Interviewer: The target is an EthD family reductase from Chloroflexota: MKLVALYKKPADPEAFEKRYFEGHAPLMEQVPGLQEMKITRFKRTLAGEGFYMMVEMDFGDKETFNAAMQSQEMAAAGKDVNEFAADILTLMIAK

The starting antibody Fv is: VH: EVQLVQSGAEVKKPGESLKISCKGSGYVFPLYNIGWVRQMPGKGLEWMGVILLLISDIRYSPSFQGQVTISADKSISTAYLQWSSLKASDTAMYYCAREIGGDDDDNDPEDEEVWGKGTTVTVSS VL: QSVLTQPPSASGTPGQRVTISCSGSSSLSGGALFYWYQQLPGTAPKLFIYRDSNRPSGVPDRFSGSKSGTSASLAISGLRSEDEADYYCAALDPSTYTMVFGTGTKVTVL

In silico complex, binder last:
Amino acid sequence: MKLVALYKKPADPEAFEKRYFEGHAPLMEQVPGLQEMKITRFKRTLAGEGFYMMVEMDFGDKETFNAAMQSQEMAAAGKDVNEFAADILTLMIAK
Amino acid sequence: EVQLVQSGAEVKKPGESLKISCKGSGYVFPLYNIGWVRQMPGKGLEWMGVILLLISDIRYSPSFQGQVTISADKSISTAYLQWSSLKASDTAMYYCAREIGGDDDDNDPEDEEVWGKGTTVTVSS
Amino acid sequence: QSVLTQPPSASGTPGQRVTISCSGSSSLSGGALFYWYQQLPGTAPKLFIYRDSNRPSGVPDRFSGSKSGTSASLAISGLRSEDEADYYCAALDPSTYTMVFGTGTKVTVL
Repeated sequence: MKLVALYKKPADPEAFEKRYFEGHAPLMEQVPGLQEMKITRFKRTLAGEGFYMMVEMDFGDKETFNAAMQSQEMAAAGKDVNEFAADILTLMIAK
Repeated sequence: EVQLVQSGAEVKKPGESLKISCKGSGYVFPLYNIGWVRQMPGKGLEWMGVILLLISDIRYSPSFQGQVTISADKSISTAYLQWSSLKASDTAMYYCAREIGGDDDDNDPEDEEVWGKGTTVTVSS
Repeated sequence: QSVLTQPPSASGTPGQRVTISCSGSSSLSGGALFYWYQQLPGTAPKLFIYRDSNRPSGVPDRFSGSKSGTSASLAISGLRSEDEADYYCAALDPSTYTMVFGTGTKVTVL
């Protein structure tokens, strides 16, 4: 099971990137059971609404995912992303 | 079994503060959003707001923005609705609801939206 | 703020089809997702239709929802006495994740 974040283009992409990689990503890396964090930046939109960045957070099986979502580390990461990106974030659970 | 257990009925005076609770059990609490709904006596349903628990983000109806505070304590799987100064017009039934999710891995998402039984709040002088 | 208007009442005899309209104001998002709730007297509401036309498990297939633009409709086919209740539509704006309830419709079984 994966947690997937889609970010629309931020008002200040340079500031967003700095906050994300220097502040937020280290908090996510501390979440128990996180196996992989895959980052995709988008080059060009061909049709529809454009997105700036996608982050896929793989936790493996459902039991590990559920435990991670209840952790203090995930609570801290969730609070952090809300501070700088709540207005551009779409957050989804993937199969 | 998924349940939302709401705190008991309240009888208050105008100007008093109040915090009512909604405790979730039987599911992974931060993965589901909790909404609050008011129903004044003999009236329809009014959506008050929602807490997006995974990121602790709160969205209010324009009618309730600044009138109430929605919060949660994830360590005890509990959402809250609170007033700093009650008015007689706050007399109502207050429901919490866990929004329908898509937690069925094998089939079409057959979800359940779960409601608490409600907390009656009476504000009278 | 968006407004969802429903007829105050609807009625039918057992076996009839009853439809309930839910008309959104001009401020309602065209991408709004519609929900329908049944409320029996003295109980919490129960979700009957979500995201326009889907039924949760345990809701009879004689209940159906549909959407046209900023309006929605609930149809009850094969009306039964246990269907006598208040019915509310609601609309979710998926971009703001905010919701609004309709004015409510009392369904009476004659």

Where do they meet?

Designer: On target helices and strands. Numbering sequentially along each chain, heavy-chain V28, P30 and L31 in CDR-H1 cover target F65, N66, M69, Q70 and I93. Heavy-chain L54, I55 and D57 in CDR-H2 meet target L3, M69, M74, G78, V81, N82, L89 and L91. Every structure and binding outcome here is computed, not measured.

Interviewer: Would heavy-chain N107D be worth keeping?

Designer: Not especially; predicted binding barely changes. Neither side chain at this CDR-H3 position steadily touches the target. The starting design remains the baseline, the best so far.

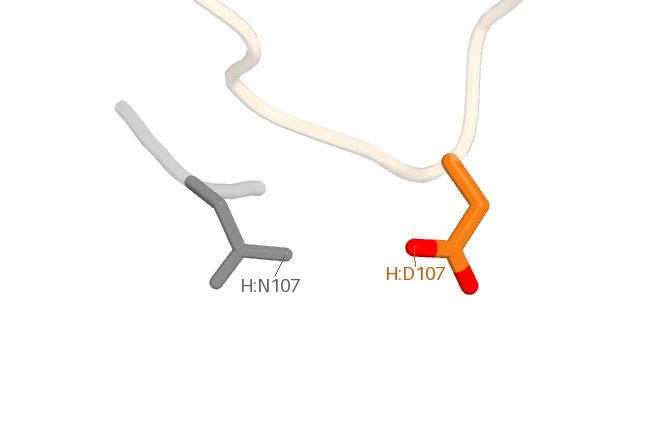
Heavy-chain N107D is overlaid with no target residue nearby; close-ups show old side chains gray, new ones orange and target residues blue. Throughout, dashed lines are the polar contacts of just the one model drawn; the text follows the consensus of the predictions, so the two can differ.

Interviewer: True or false: heavy-chain V28L with D104H strengthens binding.

Designer: False; predicted binding weakens. Leucine rests against target N66 and Q70 as valine does, and heavy-chain 104 has no lasting contact either way. The contacts don't explain the loss.

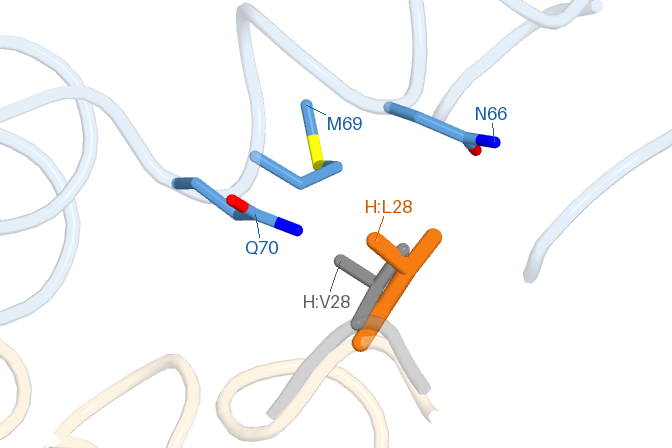
Heavy-chain V28L is shown with target N66, M69 and Q70.

Interviewer: Does heavy-chain P30Y tighten or loosen binding?

Designer: It loosens it greatly, by prediction. Proline sits against target Q70, while the tyrosine variant cannot be placed reliably. Proline's rigid ring may shape the loop.

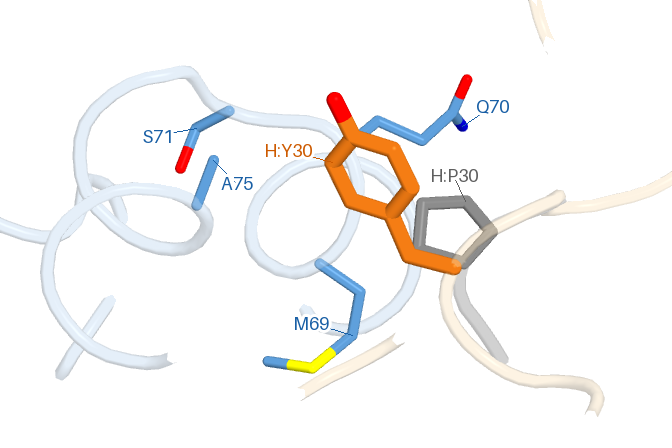
Heavy-chain P30Y is shown with target M69, Q70, S71 and A75.

Interviewer: Where does heavy-chain L54M with D105E stand?

Designer: Level with the baseline in predicted binding. Methionine, also flexible and hydrophobic, keeps target M69, M74 and L91 but loses L3. Heavy-chain 105 stops grazing target K95, while heavy-chain E110 gains a salt bridge to target K62.

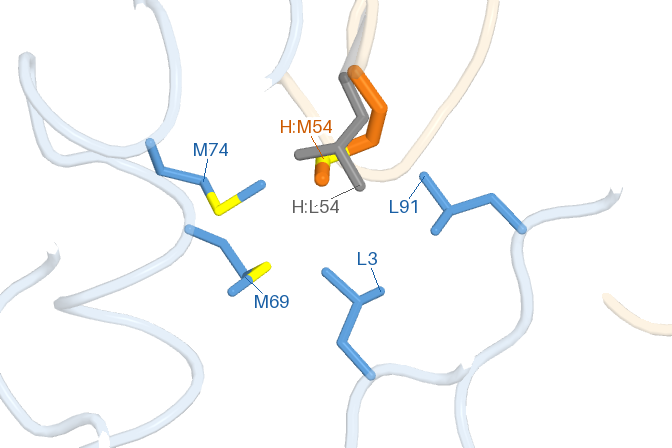
Heavy-chain L54M is shown with target L3, M69, M74 and L91.

Interviewer: Is heavy-chain L31D worth adopting?

Designer: No, predicted binding falls sharply. Aspartate keeps target M69 and I93 but loses F65, and heavy-chain P30 leaves target Q70. Placing charge against this hydrophobic patch probably outweighs the polar contacts gained elsewhere.

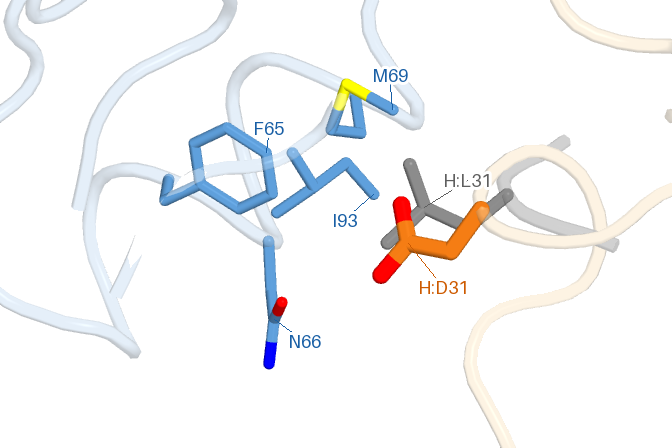
Heavy-chain L31D is shown with target F65, N66, M69 and I93.

Interviewer: True or false: heavy-chain P30I improves binding.

Designer: False; modelled binding is far weaker. Contact shifts from target Q70 to M69. Two different replacements now suggest that proline's backbone constraint matters.

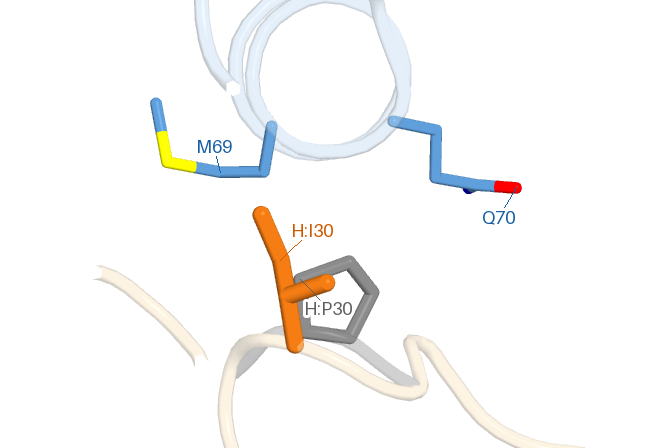
Heavy-chain P30I is shown with target M69 and Q70.

Interviewer: With heavy-chain E112R, is binding tighter or looser?

Designer: Tighter, by prediction, so it joins the baseline. Neither residue steadily contacts the target, but heavy-chain D104 and E110 gain salt bridges to target K95 and K62, respectively. Reversing one charge may reposition the very acidic CDR-H3.

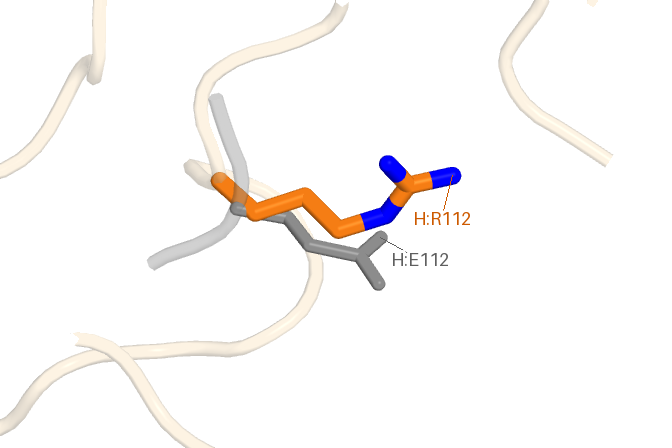
Heavy-chain E112R is shown with no target residue nearby.

Interviewer: Where does heavy-chain L54F stand against that baseline?

Designer: Behind it in predicted binding. Phenylalanine keeps leucine's partners, but heavy-chain P30, L31 and I55 lose target Q70, F65 and V81, respectively. The ring may displace its neighbours, although heavy-chain I55 gains contact with target N82.

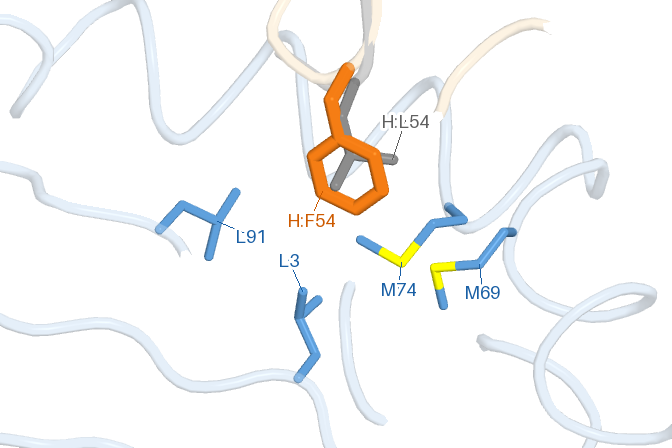
Heavy-chain L54F is shown with target L3, M69, M74 and L91.

Interviewer: Would heavy-chain L31F with D57K be worth keeping?

Designer: No, predicted binding declines steeply. The leucine touches target F65 and M69, and the aspartate target N82; with both replaced, no dependable pose emerges. Bulk, reversed charge or both could be responsible.

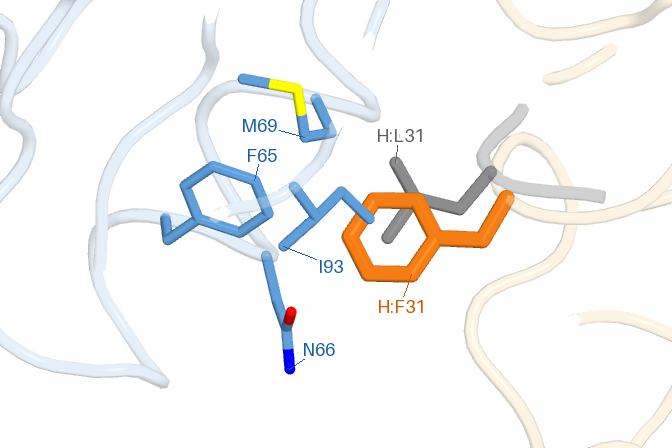
Heavy-chain L31F is shown with target F65, N66, M69 and I93.

Interviewer: True or false: heavy-chain D106L strengthens binding.

Designer: False; computed binding is essentially unchanged. A faint contact with target K95 disappears, as does heavy-chain D104's salt bridge to it, suggesting that bridge contributes little. The baseline stays.

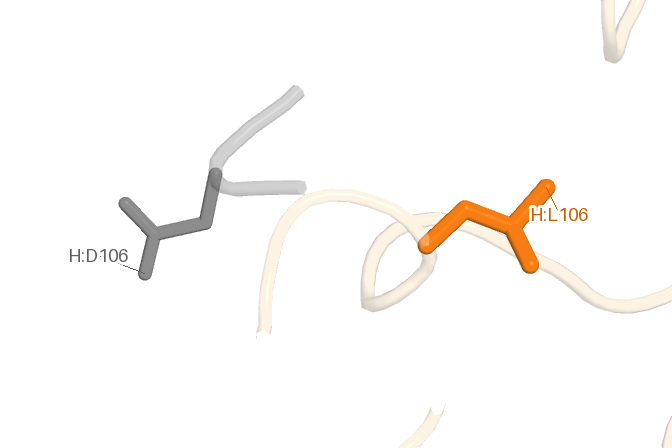
Heavy-chain D106L is overlaid with no target residue nearby.

Interviewer: Do heavy-chain L54V and I55Y together tighten or loosen binding?

Designer: They loosen it greatly, by prediction. The original pair covers a hydrophobic surface including target M74, V81 and L91, whereas the variant's placement is uncertain. Valine may fall short or tyrosine may crowd; this trial cannot separate them.

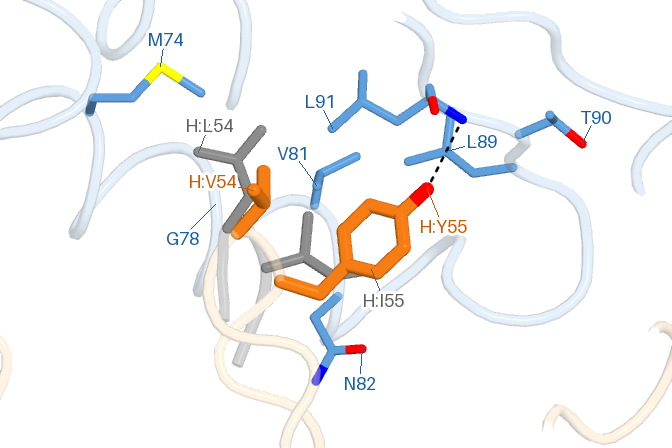
Heavy-chain L54V and I55Y are shown with target M74, G78, V81, L89 and L91.

Interviewer: Where does heavy-chain L31I with D57N stand?

Designer: Ahead in predicted binding, and both enter the baseline. Isoleucine keeps target M69 and trades F65 for I93. Asparagine adds a hydrogen bond to target N82, as does the backbone of heavy-chain S56, while heavy-chain D104 loses its salt bridge. A neutral amide may suit target N82, but neither mutation is isolated.

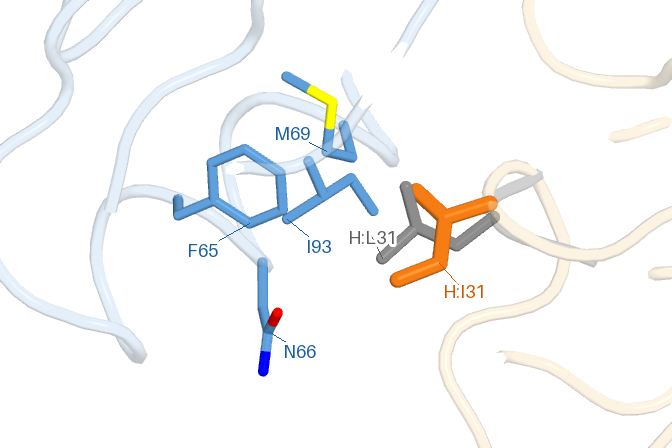
Heavy-chain L31I is shown with target F65, N66, M69 and I93.

Interviewer: Is heavy-chain I31W worth adopting?

Designer: No, modelled binding declines. Tryptophan keeps target M69 and I93, adds M1 and F65, and hydrogen-bonds to N66. Yet heavy-chain P30 slips from target Q70 to M69, so the large ring may shift the loop. More contacts need not mean a better fit.

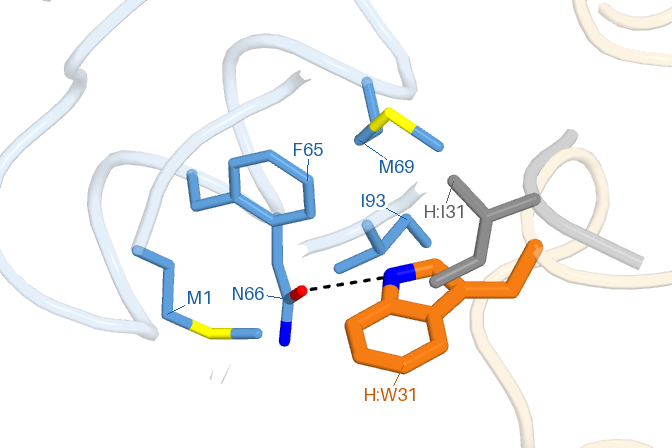
Heavy-chain I31W is shown with target M1, F65, N66, M69 and I93.

Interviewer: True or false: heavy-chain I55N improves binding.

Designer: False; predicted binding is much weaker. Asparagine keeps target G78 and reaches L91 but loses V81 and L89, and heavy-chain S56 loses its hydrogen bond. A polar amide probably suits this greasy patch poorly.

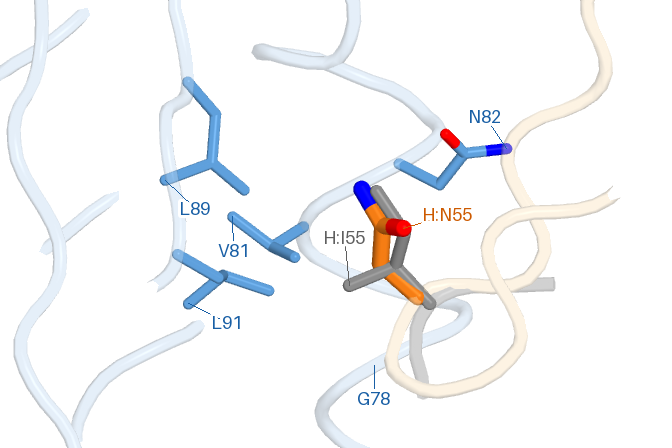
Heavy-chain I55N is shown with target G78, V81, N82, L89 and L91.

Interviewer: With heavy-chain N57S and E110Y, is binding tighter or looser?

Designer: Looser, by prediction. Serine still hydrogen-bonds to target N82 but no longer nestles against it, and heavy-chain S56's bond disappears. Tyrosine forfeits the salt bridge to target K62. Either mutation could be the cause.

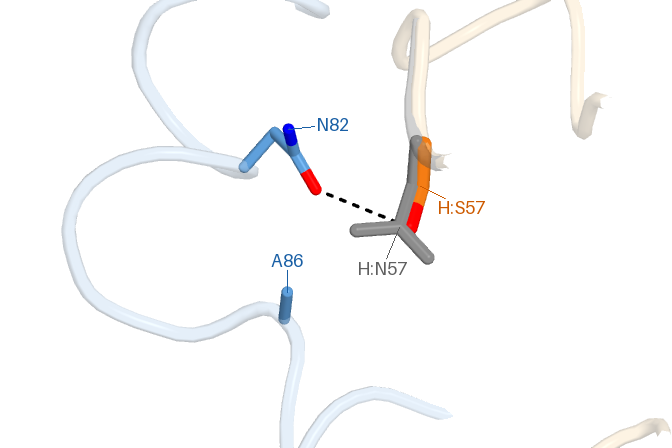
Heavy-chain N57S is shown with target N82 and A86.

Interviewer: How does heavy-chain I55R compare with the baseline?

Designer: Far behind in predicted binding. Isoleucine's fit against target G78, V81 and L89 gives way to an unreliable pose. A long, charged side chain seems ill suited to that nonpolar surface.

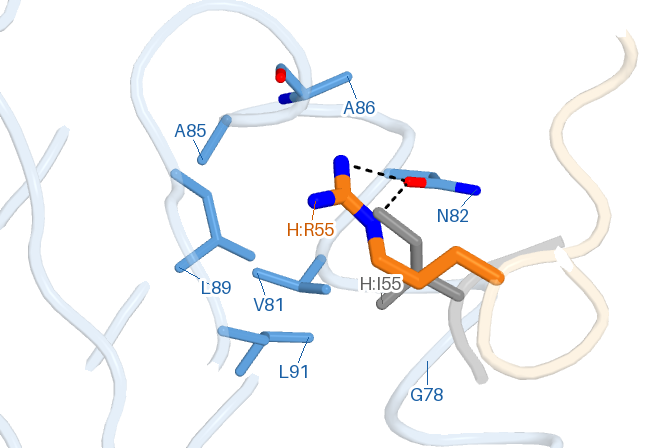
Heavy-chain I55R is shown with target G78, V81, N82 and L89.

Interviewer: Would heavy-chain L53T be worth keeping?

Designer: Yes, predicted binding improves, and it joins the baseline. Neither residue holds a target contact, but heavy-chain P30 gains target M69, and heavy-chain framework K74 reaches target A75. The smaller side chain may help the neighbouring loops settle.

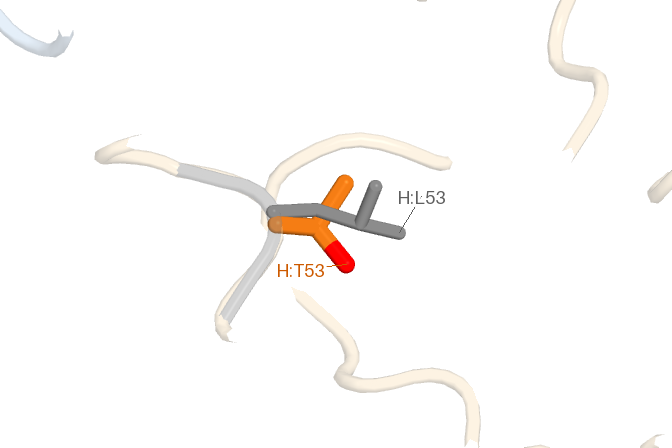
Heavy-chain L53T is shown with no target residue nearby.

Interviewer: True or false: heavy-chain L54F with N57S strengthens binding.

Designer: False; computed binding weakens. Phenylalanine retains leucine's partners, but serine only brushes target N82. Heavy-chain S56 loses its hydrogen bond and heavy-chain P30 loses target M69. Phenylalanine is unfavourable alone in an earlier trial, so serine's share is unclear.

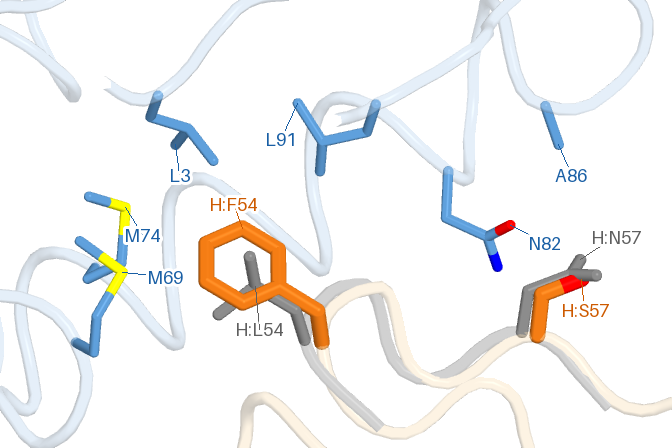
Heavy-chain L54F and N57S are shown with target L3, M69, M74, N82 and L91.

Interviewer: Which design is best overall?

Designer: The one carrying heavy-chain L31I, L53T, D57N and E112R, with a confidently modelled interface and far better predicted binding than the start: VH: EVQLVQSGAEVKKPGESLKISCKGSGYVFPIYNIGWVRQMPGKGLEWMGVILTLISNIRYSPSFQGQVTISADKSISTAYLQWSSLKASDTAMYYCAREIGGDDDDNDPEDREVWGKGTTVTVSS VL: QSVLTQPPSASGTPGQRVTISCSGSSSLSGGALFYWYQQLPGTAPKLFIYRDSNRPSGVPDRFSGSKSGTSASLAISGLRSEDEADYYCAALDPSTYTMVFGTGTKVTVL

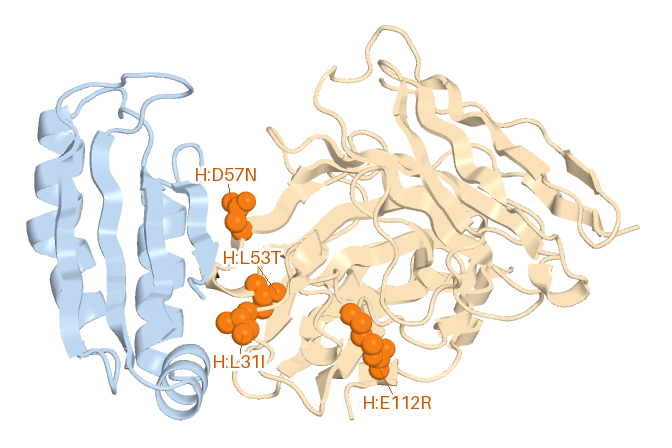
The final complex shows the target pale blue, the binder pale orange and the changed side chains as orange spheres.

Interviewer: What does this target want from a binder?

Designer: The predictions favor a heavy-chain interface with medium-sized hydrophobic side chains at its centre: heavy-chain I31 against target M69 and I93, heavy-chain L54 against target L3, M69, M74 and L91, and heavy-chain I55 against target G78 and V81. They favor keeping heavy-chain P30, and perhaps V28, beside target Q70.

At the edges, the preferred design has heavy-chain N57 and the adjacent backbone hydrogen-bonding to target N82. Heavy-chain D106 and E110 pair with target K95 and K62, though those bridges' value is uncertain. Heavy-chain T53 and R112 appear to help indirectly.

The predictions argue against replacing heavy-chain P30, putting large rings at heavy-chain 31 or 54, aspartate at heavy-chain 31, or polar or charged side chains at heavy-chain 55.